Designing a minibinder against a Cytophagales HNH endonuclease

The binder covers a surface of this HNH endonuclease made of two helical patches and a neighbouring loop. The helices expose leucines, serines and aromatic rings, while the loop, near the end of the chain, is rich in arginine. Every structure here is modelled, and each effect on binding is a computed prediction, not a measurement.

The target sequence is: MSRRVRPIPPPATAASPAPEGTRCALCEREVQHTSRHHLVPREEGGRHGPTADLCQPCHSSIHLLLDNKELARDYNSIEALRRAEKLQKYLHWIRRSRVERISNRRGKG

The starting binder, 82 residues long, is: QSPAEREIKRFIRRLMAKIAKRNGNGLVNLADIRFLKREFAREGYDTAAVDMARYMMKGDKNLMSLAFAKRLLIMYHMPPSQ

Computed backbone of the complex, before any changes:
Amino acid sequence: MSRRVRPIPPPATAASPAPEGTRCALCEREVQHTSRHHLVPREEGGRHGPTADLCQPCHSSIHLLLDNKELARDYNSIEALRRAEKLQKYLHWIRRSRVERISNRRGKG
Amino acid sequence: QSPAEREIKRFIRRLMAKIAKRNGNGLVNLADIRFLKREFAREGYDTAAVDMARYMMKGDKNLMSLAFAKRLLIMYHMPPSQ
Repeated sequence: MSRRVRPIPPPATAASPAPEGTRCALCEREVQHTSRHHLVPREEGGRHGPTADLCQPCHSSIHLLLDNKELARDYNSIEALRRAEKLQKYLHWIRRSRVERISNRRGKG
Repeated sequence: QSPAEREIKRFIRRLMAKIAKRNGNGLVNLADIRFLKREFAREGYDTAAVDMARYMMKGDKNLMSLAFAKRLLIMYHMPPSQ
């Protein structure tokens, strides 16, 4: 039957322009989809503060490996995140990876 | 939470329970990683999170806490949505 249908970006013709928001700020790979990460988490008062666009694995990894207090206090910029010791093994792995989204099922051969 | 998300969470919890019972020490080793990858592939699940866990075990004597491994697998198959 059907494979997992990815969230549809604008029609393929719209993808011809060079969109600026398709690069992950943390791992710096070009990816098709990003989500917004508040550099200071909303729970720590960062609701209206600066954001960065991250690929799904990077967005999940910062919340897996760092808690909100660490993010607000020590890792509230992309440069600080890139230097975070707790992220180094992950960053070395993802930068050599083709993974843009970890999905529940493999929908594309 | 969708039915698919409930299904894979239950699947992950079942596998982690088997590892916990087998090892009795709260840890995941490389044999457990091979088990997880085989079971994920057999069920048709993306194995990238298992590959990432294996990579992250390097430098820690190829061990990872079972609680962290479970959280990693769940979290990457249920990405944050706010």

At the outset, the binder's fourth helix lies against the target's Ser60, His63 and Leu64. Its third helix runs across the target's Lys89, Tyr90 and Trp93 and reaches Val99 and Ile102 in the loop. Each variant is made from the running best, initially this starting design, and compared with it. All edits are to the binder.

1. What does S65A+Y76S do? Predicted affinity decreases sharply. Binder position 65, in a loop, has no stable contact as either residue. Tyr76, on the fourth helix, rests against the target's Ser60, Ser61, Leu64 and Ile102 and hydrogen bonds to Ser61 and, through backbone, Gln56. Serine keeps none of this, and the binder shifts, losing contacts along the target's loop. Removing so much side chain is the likely cause, and the starting design stays.

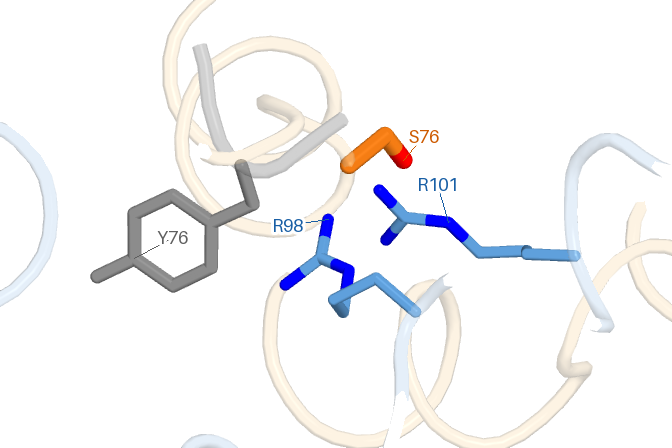
Y76S near the target's Arg98 and Arg101, with the old binder laid onto the new pose, the old side chain gray, the new one orange and target residues blue. Throughout, dashed lines are the polar contacts of just the one model drawn; the description keeps to bonds found in a majority of the models.

2. How does E7K+F68N fare? It decreases predicted affinity. On the first helix, Glu7 has no steady partner, and lysine there brings a positive charge close to the target's Arg106. On the fourth, small, polar asparagine gives up Phe68's contacts with the target's Leu64 and Leu65. Charge repulsion and lost hydrophobic packing could both contribute, and neither edit is kept.

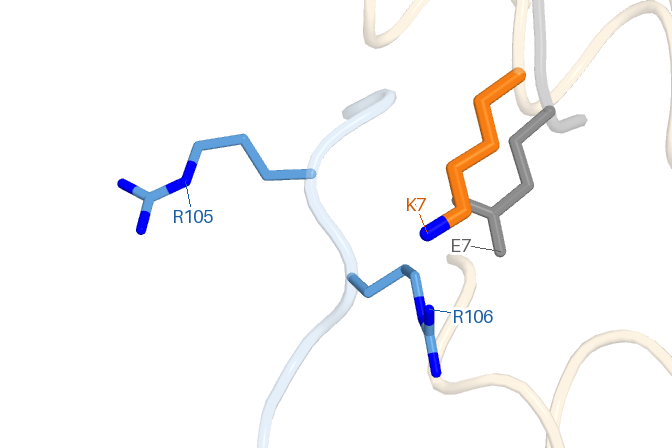
E7K beside the target's Arg105 and Arg106.

3. What about Y55R+L72M? Predicted affinity decreases. The third helix's Tyr55 lies against the target's Lys89, His92 and Trp93 and hydrogen bonds to Arg96, whereas arginine retains only Trp93. Position 72, on the fourth helix, touches the target's Leu64 either way. Trading a ring for a positive charge among basic residues looks like the larger problem, and the pair is dropped.

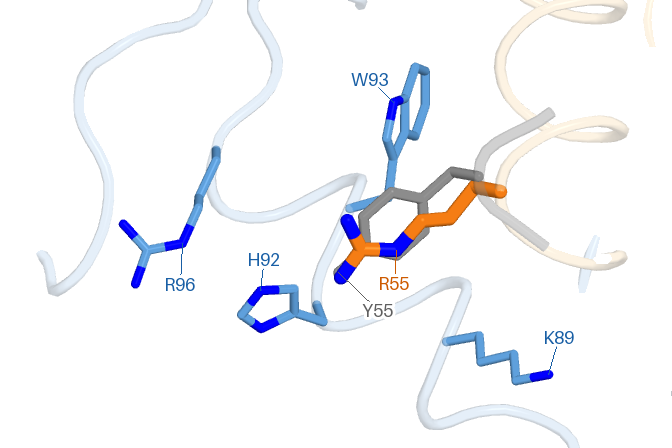
Y55R with the target's Lys89, His92, Trp93 and Arg96.

4. What happens with F68Y+R71K? Predicted affinity is essentially unchanged. Of these fourth-helix residues, Tyr68 holds the target's Leu64 but loses Leu65, and Lys71 leans on Leu64 without arginine's hydrogen bond to its backbone. Elsewhere, the binder's Met56 gains contact with the target's Tyr90, and its Met75 gains a backbone hydrogen bond to Ser60. Gains may offset losses, and the starting design remains the running best.

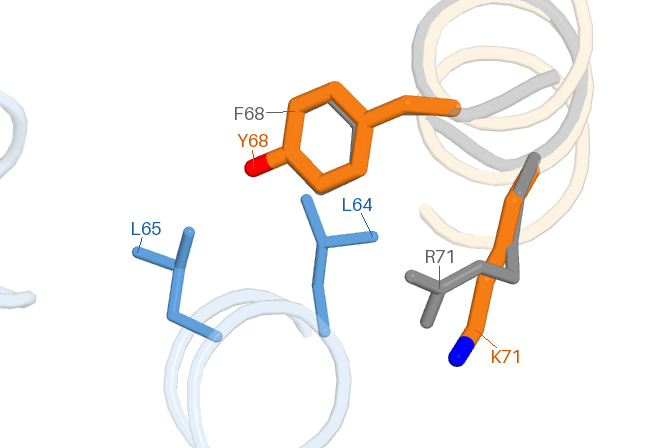
F68Y+R71K next to the target's Leu64 and Leu65.

5. What comes of A48S+R71K? Predicted affinity increases. Serine at 48, on the third helix, sits against the target's Val99 and Ile102 just as alanine does, adding a hydroxyl with little bulk. Lys71 again touches the target's Leu64 without the hydrogen bond. These contacts do not explain the gain, and neither edit is tested alone. Both are carried forward in the new running best.

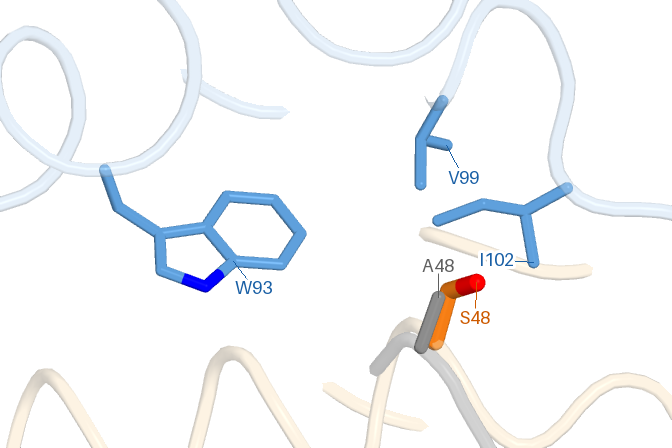
A48S with the target's Trp93, Val99 and Ile102.

6. Where does E5R+F68L lead? To a large decrease in predicted affinity. Position 5, on the first helix, only grazes the target's Asn104 as either residue. Leu68 reaches the target's Leu64 but not Leu65, while the binder's Tyr76 loses Leu64 and its His77 loses a backbone hydrogen bond to Asn104. Tyrosine at 68 also misses Leu65 without a net penalty, so the missing ring or the added positive charge may matter more. Both edits are discarded.

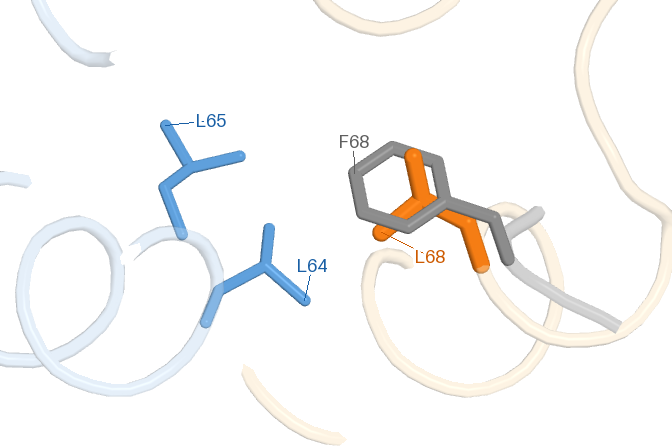
F68L facing the target's Leu64 and Leu65.

7. What is the effect of M52Q+S65D? Predicted affinity decreases steeply. Glutamine at 52, on the third helix, keeps methionine's contacts with the target's Tyr90 and Trp93, and Asp65 stays clear of the target. The binder's His77 gains a hydrogen bond to Asn104 while its Tyr76 loses Leu64. The contacts hardly account for so large a drop, though burying a polar amide against aromatic rings may be costly. The running best stands.

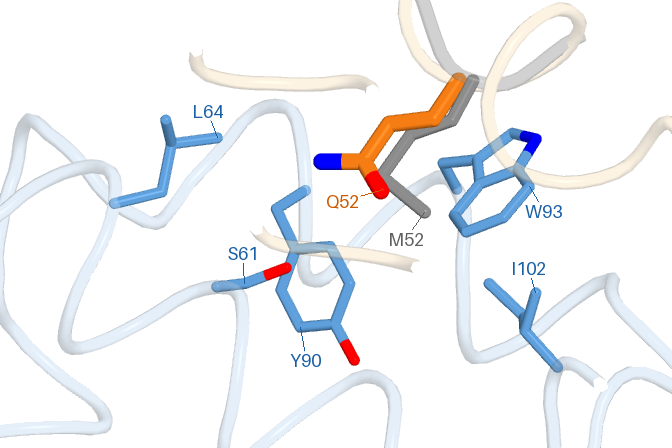
M52Q among the target's Ser61, Leu64, Tyr90, Trp93 and Ile102.

8. How about K58L+K71R? Predicted affinity holds about level. Loop position 58 keeps its hydrogen bond to the target's Lys89, which uses backbone and so does not need lysine. Arg71 hydrogen bonds to the target's backbone at His63 and Leu64, but the binder's Asp60 loses its salt bridge to Lys89 and its Asp46 leaves Ile102. The exchange appears even and is not adopted.

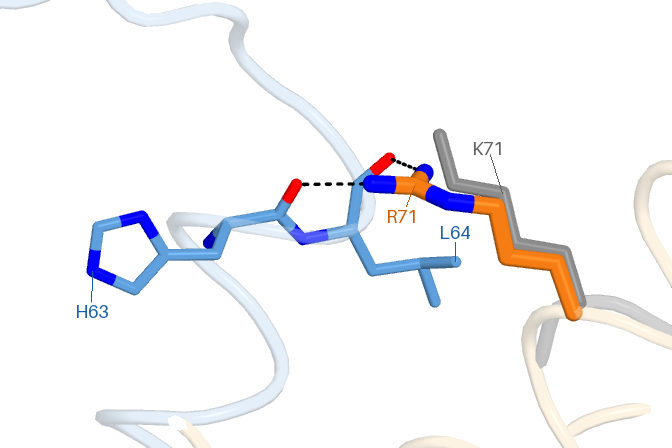
K71R alongside the target's His63 and Leu64.

9. What follows from Y55D+P80H? A sharp decrease in predicted affinity. Asp55 touches the target's Trp93 but no longer Lys89, and backbone hydrogen bonds to that lysine from binder positions 56 and 58 disappear. In the binder's tail, histidine loses Pro80's contact with the target's His59. With arginine at 55 also part of a losing pair, the ring probably matters more than charge. Neither edit is retained.

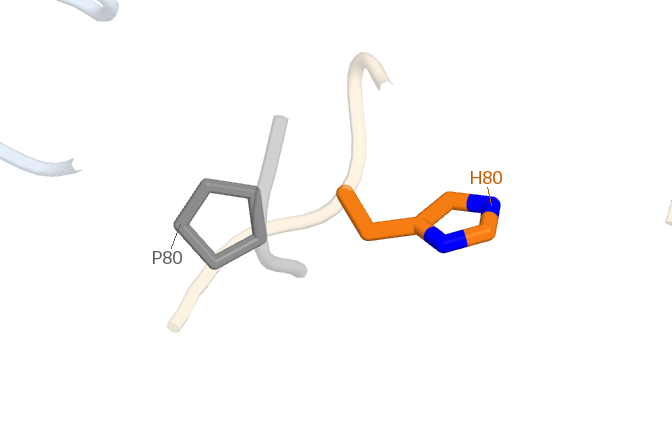
P80H, with the old binder laid onto the new pose and no target residue near enough to draw.

10. What does E7N+S48R bring? Predicted affinity decreases. In the running best, Glu7 forms a salt bridge with the target's Arg106, which neutral asparagine cannot. Arg48 keeps the target's Val99 and hydrogen bonds to the Arg101 backbone, but loses Ile102. The binder's Glu43 and Tyr45 also let go of Arg106. A looser hold on this basic loop plausibly explains the result, and the variant is set aside.

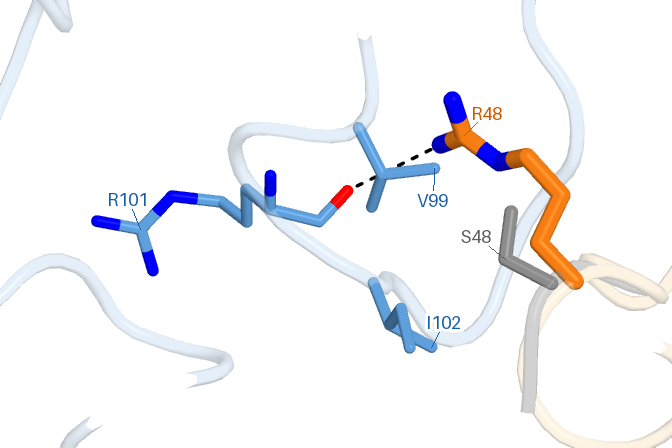
S48R with the target's Val99, Arg101 and Ile102.

11. And A4I+H77T? The decrease in predicted affinity is large. Ala4, on the first helix, merely brushes the target's loop, and isoleucine makes no lasting contact. His77, on the fourth helix, rests on the target's Ile102 and Asn104, with a backbone hydrogen bond to the latter, while the shorter threonine scarcely reaches the loop. Surrounding contacts rearrange, apparently without making up for the histidine. The running best is unchanged.

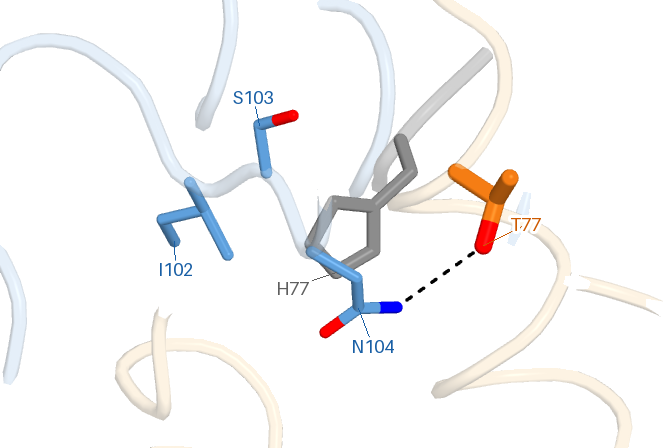
H77T near the target's Ile102, Ser103 and Asn104.

12. How does A49L+K71R compare? Predicted affinity decreases. Leu49, on the third helix, still meets the target's Ile102, and Arg71 regains its hydrogen bond to the Leu64 backbone. The binder's Asp46 loses Ile102, however, and its Tyr76 loses Gln56 and Leu64 while bonding to the Pro57 backbone. Since K71R also appears in a neutral pair, crowding by leucine is the likelier cause. Neither edit goes forward.

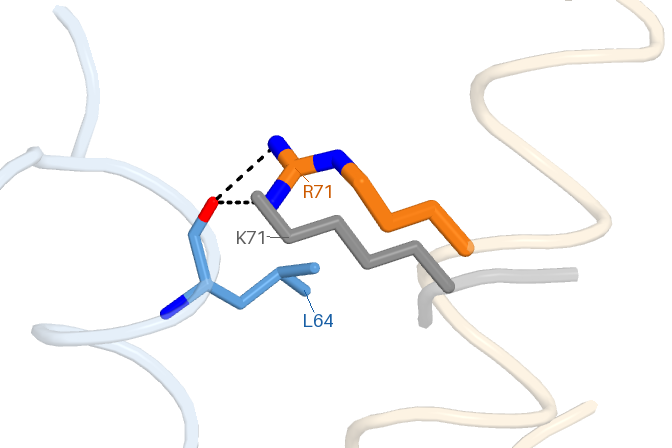
K71R beside the target's Leu64.

13. What results from L72I+Y76V? Predicted affinity decreases here. Ile72 only skims the target's Leu64, and Val76 keeps Ile102 alone of tyrosine's partners. The binder's His77 also loses its contact with Ile102 and its bond to Asn104, despite new contacts nearby. Both replacements branch close to the backbone, which tends to suit helices poorly, and valine probably lacks the necessary reach. The pair is not kept.

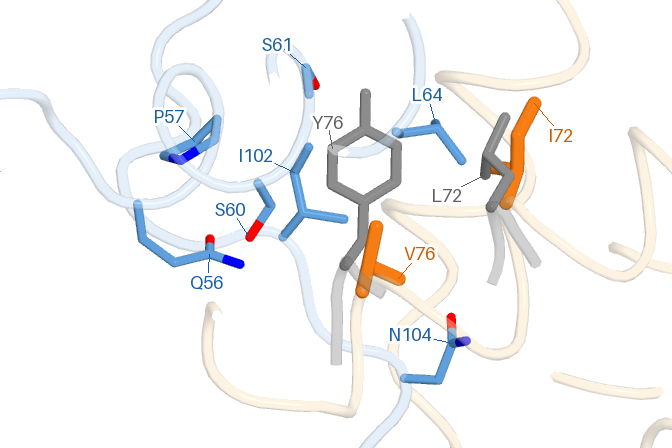
L72I+Y76V with the target's Gln56, Pro57, Ser60, Ser61, Leu64, Ile102 and Asn104.

14. What does A49N+M56I do? Predicted affinity decreases greatly, and the model cannot place the binder with confidence. In the running best, Ala49 meets the target's Ile102, while Met56, on the same helix, touches Leu65 and makes a backbone hydrogen bond to Lys89. A larger polar residue at 49 or a branched one at 56 could disrupt that fit, but there are no reliable new contacts to tell which. Both are left behind.

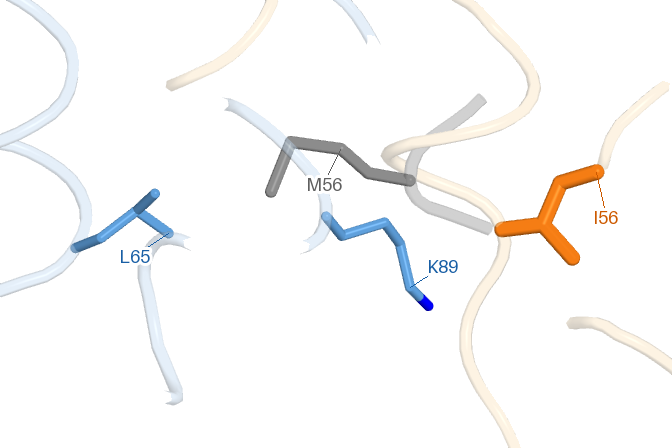
M56I near the target's Leu65 and Lys89, with the variant laid onto the earlier design's pose.

15. What happens with K18E+Y76M? Predicted affinity increases substantially. Met76 keeps the backbone hydrogen bond to the target's Gln56 and contacts with Pro57, Ser60 and Ile102, while giving up Ser61 and Leu64. Longer than serine or valine and more flexible than tyrosine, it may fit this space better. Position 18, on the first helix, has no stable contact either way, though glutamate could favor a positively charged target from a distance. The credit cannot be divided, and both edits enter the running best.

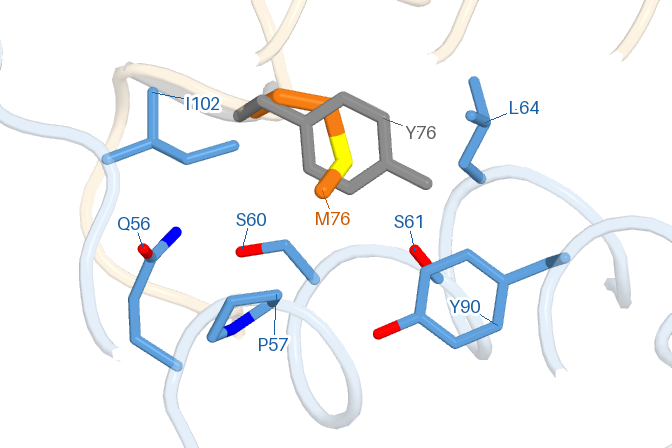
Y76M among the target's Gln56, Pro57, Ser60, Ser61, Leu64, Tyr90 and Ile102.

16. How does G44K+D51H fare? Predicted affinity stays much the same. Loop residue Lys44 preserves glycine's backbone-to-backbone hydrogen bond with the target's Gly107 and also rests against it. Position 51, on the third helix, only brushes the target's Trp93 as either residue. Neither side chain seems central, and added contacts from the binder's Asp46 and Met56 bring no net gain. The running best stays.

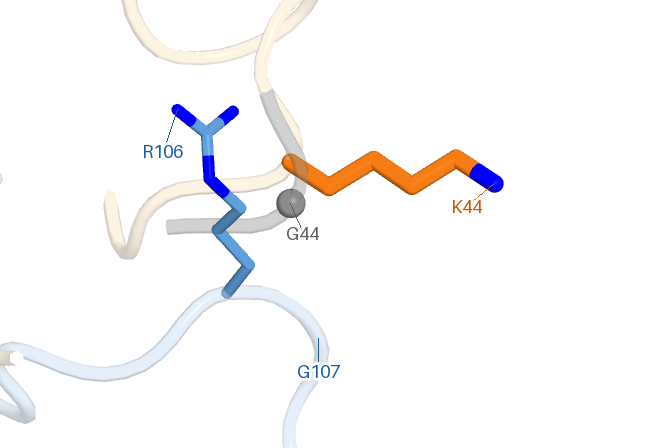
G44K next to the target's Arg106 and Gly107.

17. What about I8L+E43N? There is no appreciable change in predicted affinity. Leu8, on the first helix, touches the target's Asn104 as isoleucine does. Asn43, on the second, gives up glutamate's salt bridge to the target's Arg106, while the binder's Met76 gains contact with Ser61 and Leu64. That salt bridge seems dispensable, or else is compensated for. These edits are not taken up.

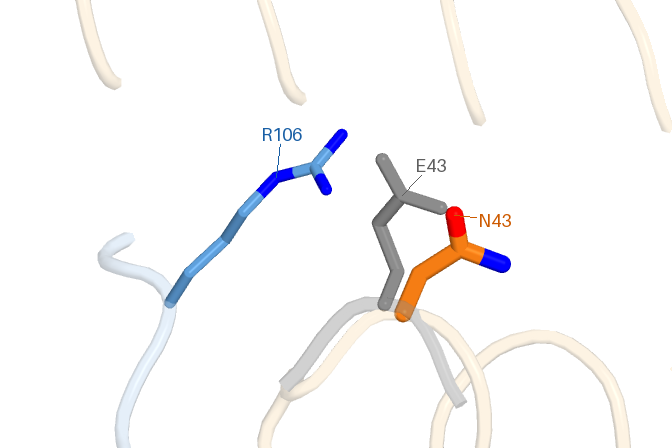
E43N beside the target's Arg106.

The overall best is variant 15, which carries K18E+A48S+R71K+Y76M. Its predicted affinity is far higher than the starting design's, and its interface is modelled with confidence.

Its sequence is: QSPAEREIKRFIRRLMAEIAKRNGNGLVNLADIRFLKREFAREGYDTSAVDMARYMMKGDKNLMSLAFAKKLLIMMHMPPSQ

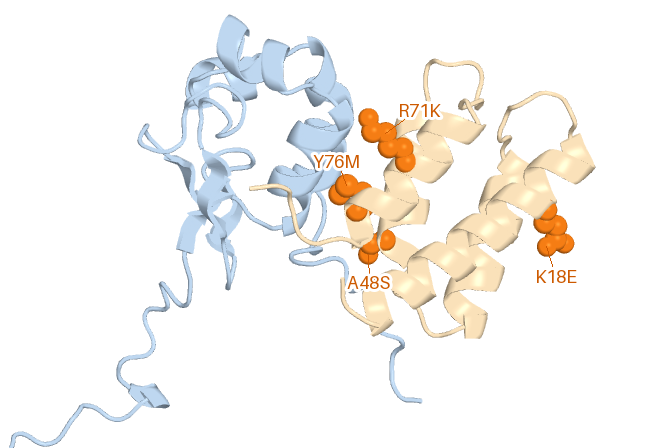
The whole final complex, with the target pale blue, the binder pale orange and side chains that differ from the start as orange spheres.

What does this target want from a binder? Because the edits come in pairs, each preference is an inference. Around the target's Ser60, Leu64 and Ile102, the predictions favor an aromatic ring at binder position 68, leucine at 72, a long, flexible hydrophobic side chain such as methionine at 76, and histidine at 77. Lysine and arginine both serve at 71. Against the target's Leu65 and its patch of Lys89, Tyr90 and Trp93, they favor methionines at 52 and 56 and tyrosine at 55. Beside the target's Val99 and Ile102, they favor small residues: serine at 48 and alanine at 49.

Near the target's Arg106, the predictions favor keeping the binder's Glu7, while Glu43 appears more negotiable, as do positions 44 and 58, which bond through backbone. They weigh against short side chains at 76, bulk at 48 or 49, positive charge at 7, and polar or charged replacements at 52, 55 or 68 that sacrifice the methionine or the rings.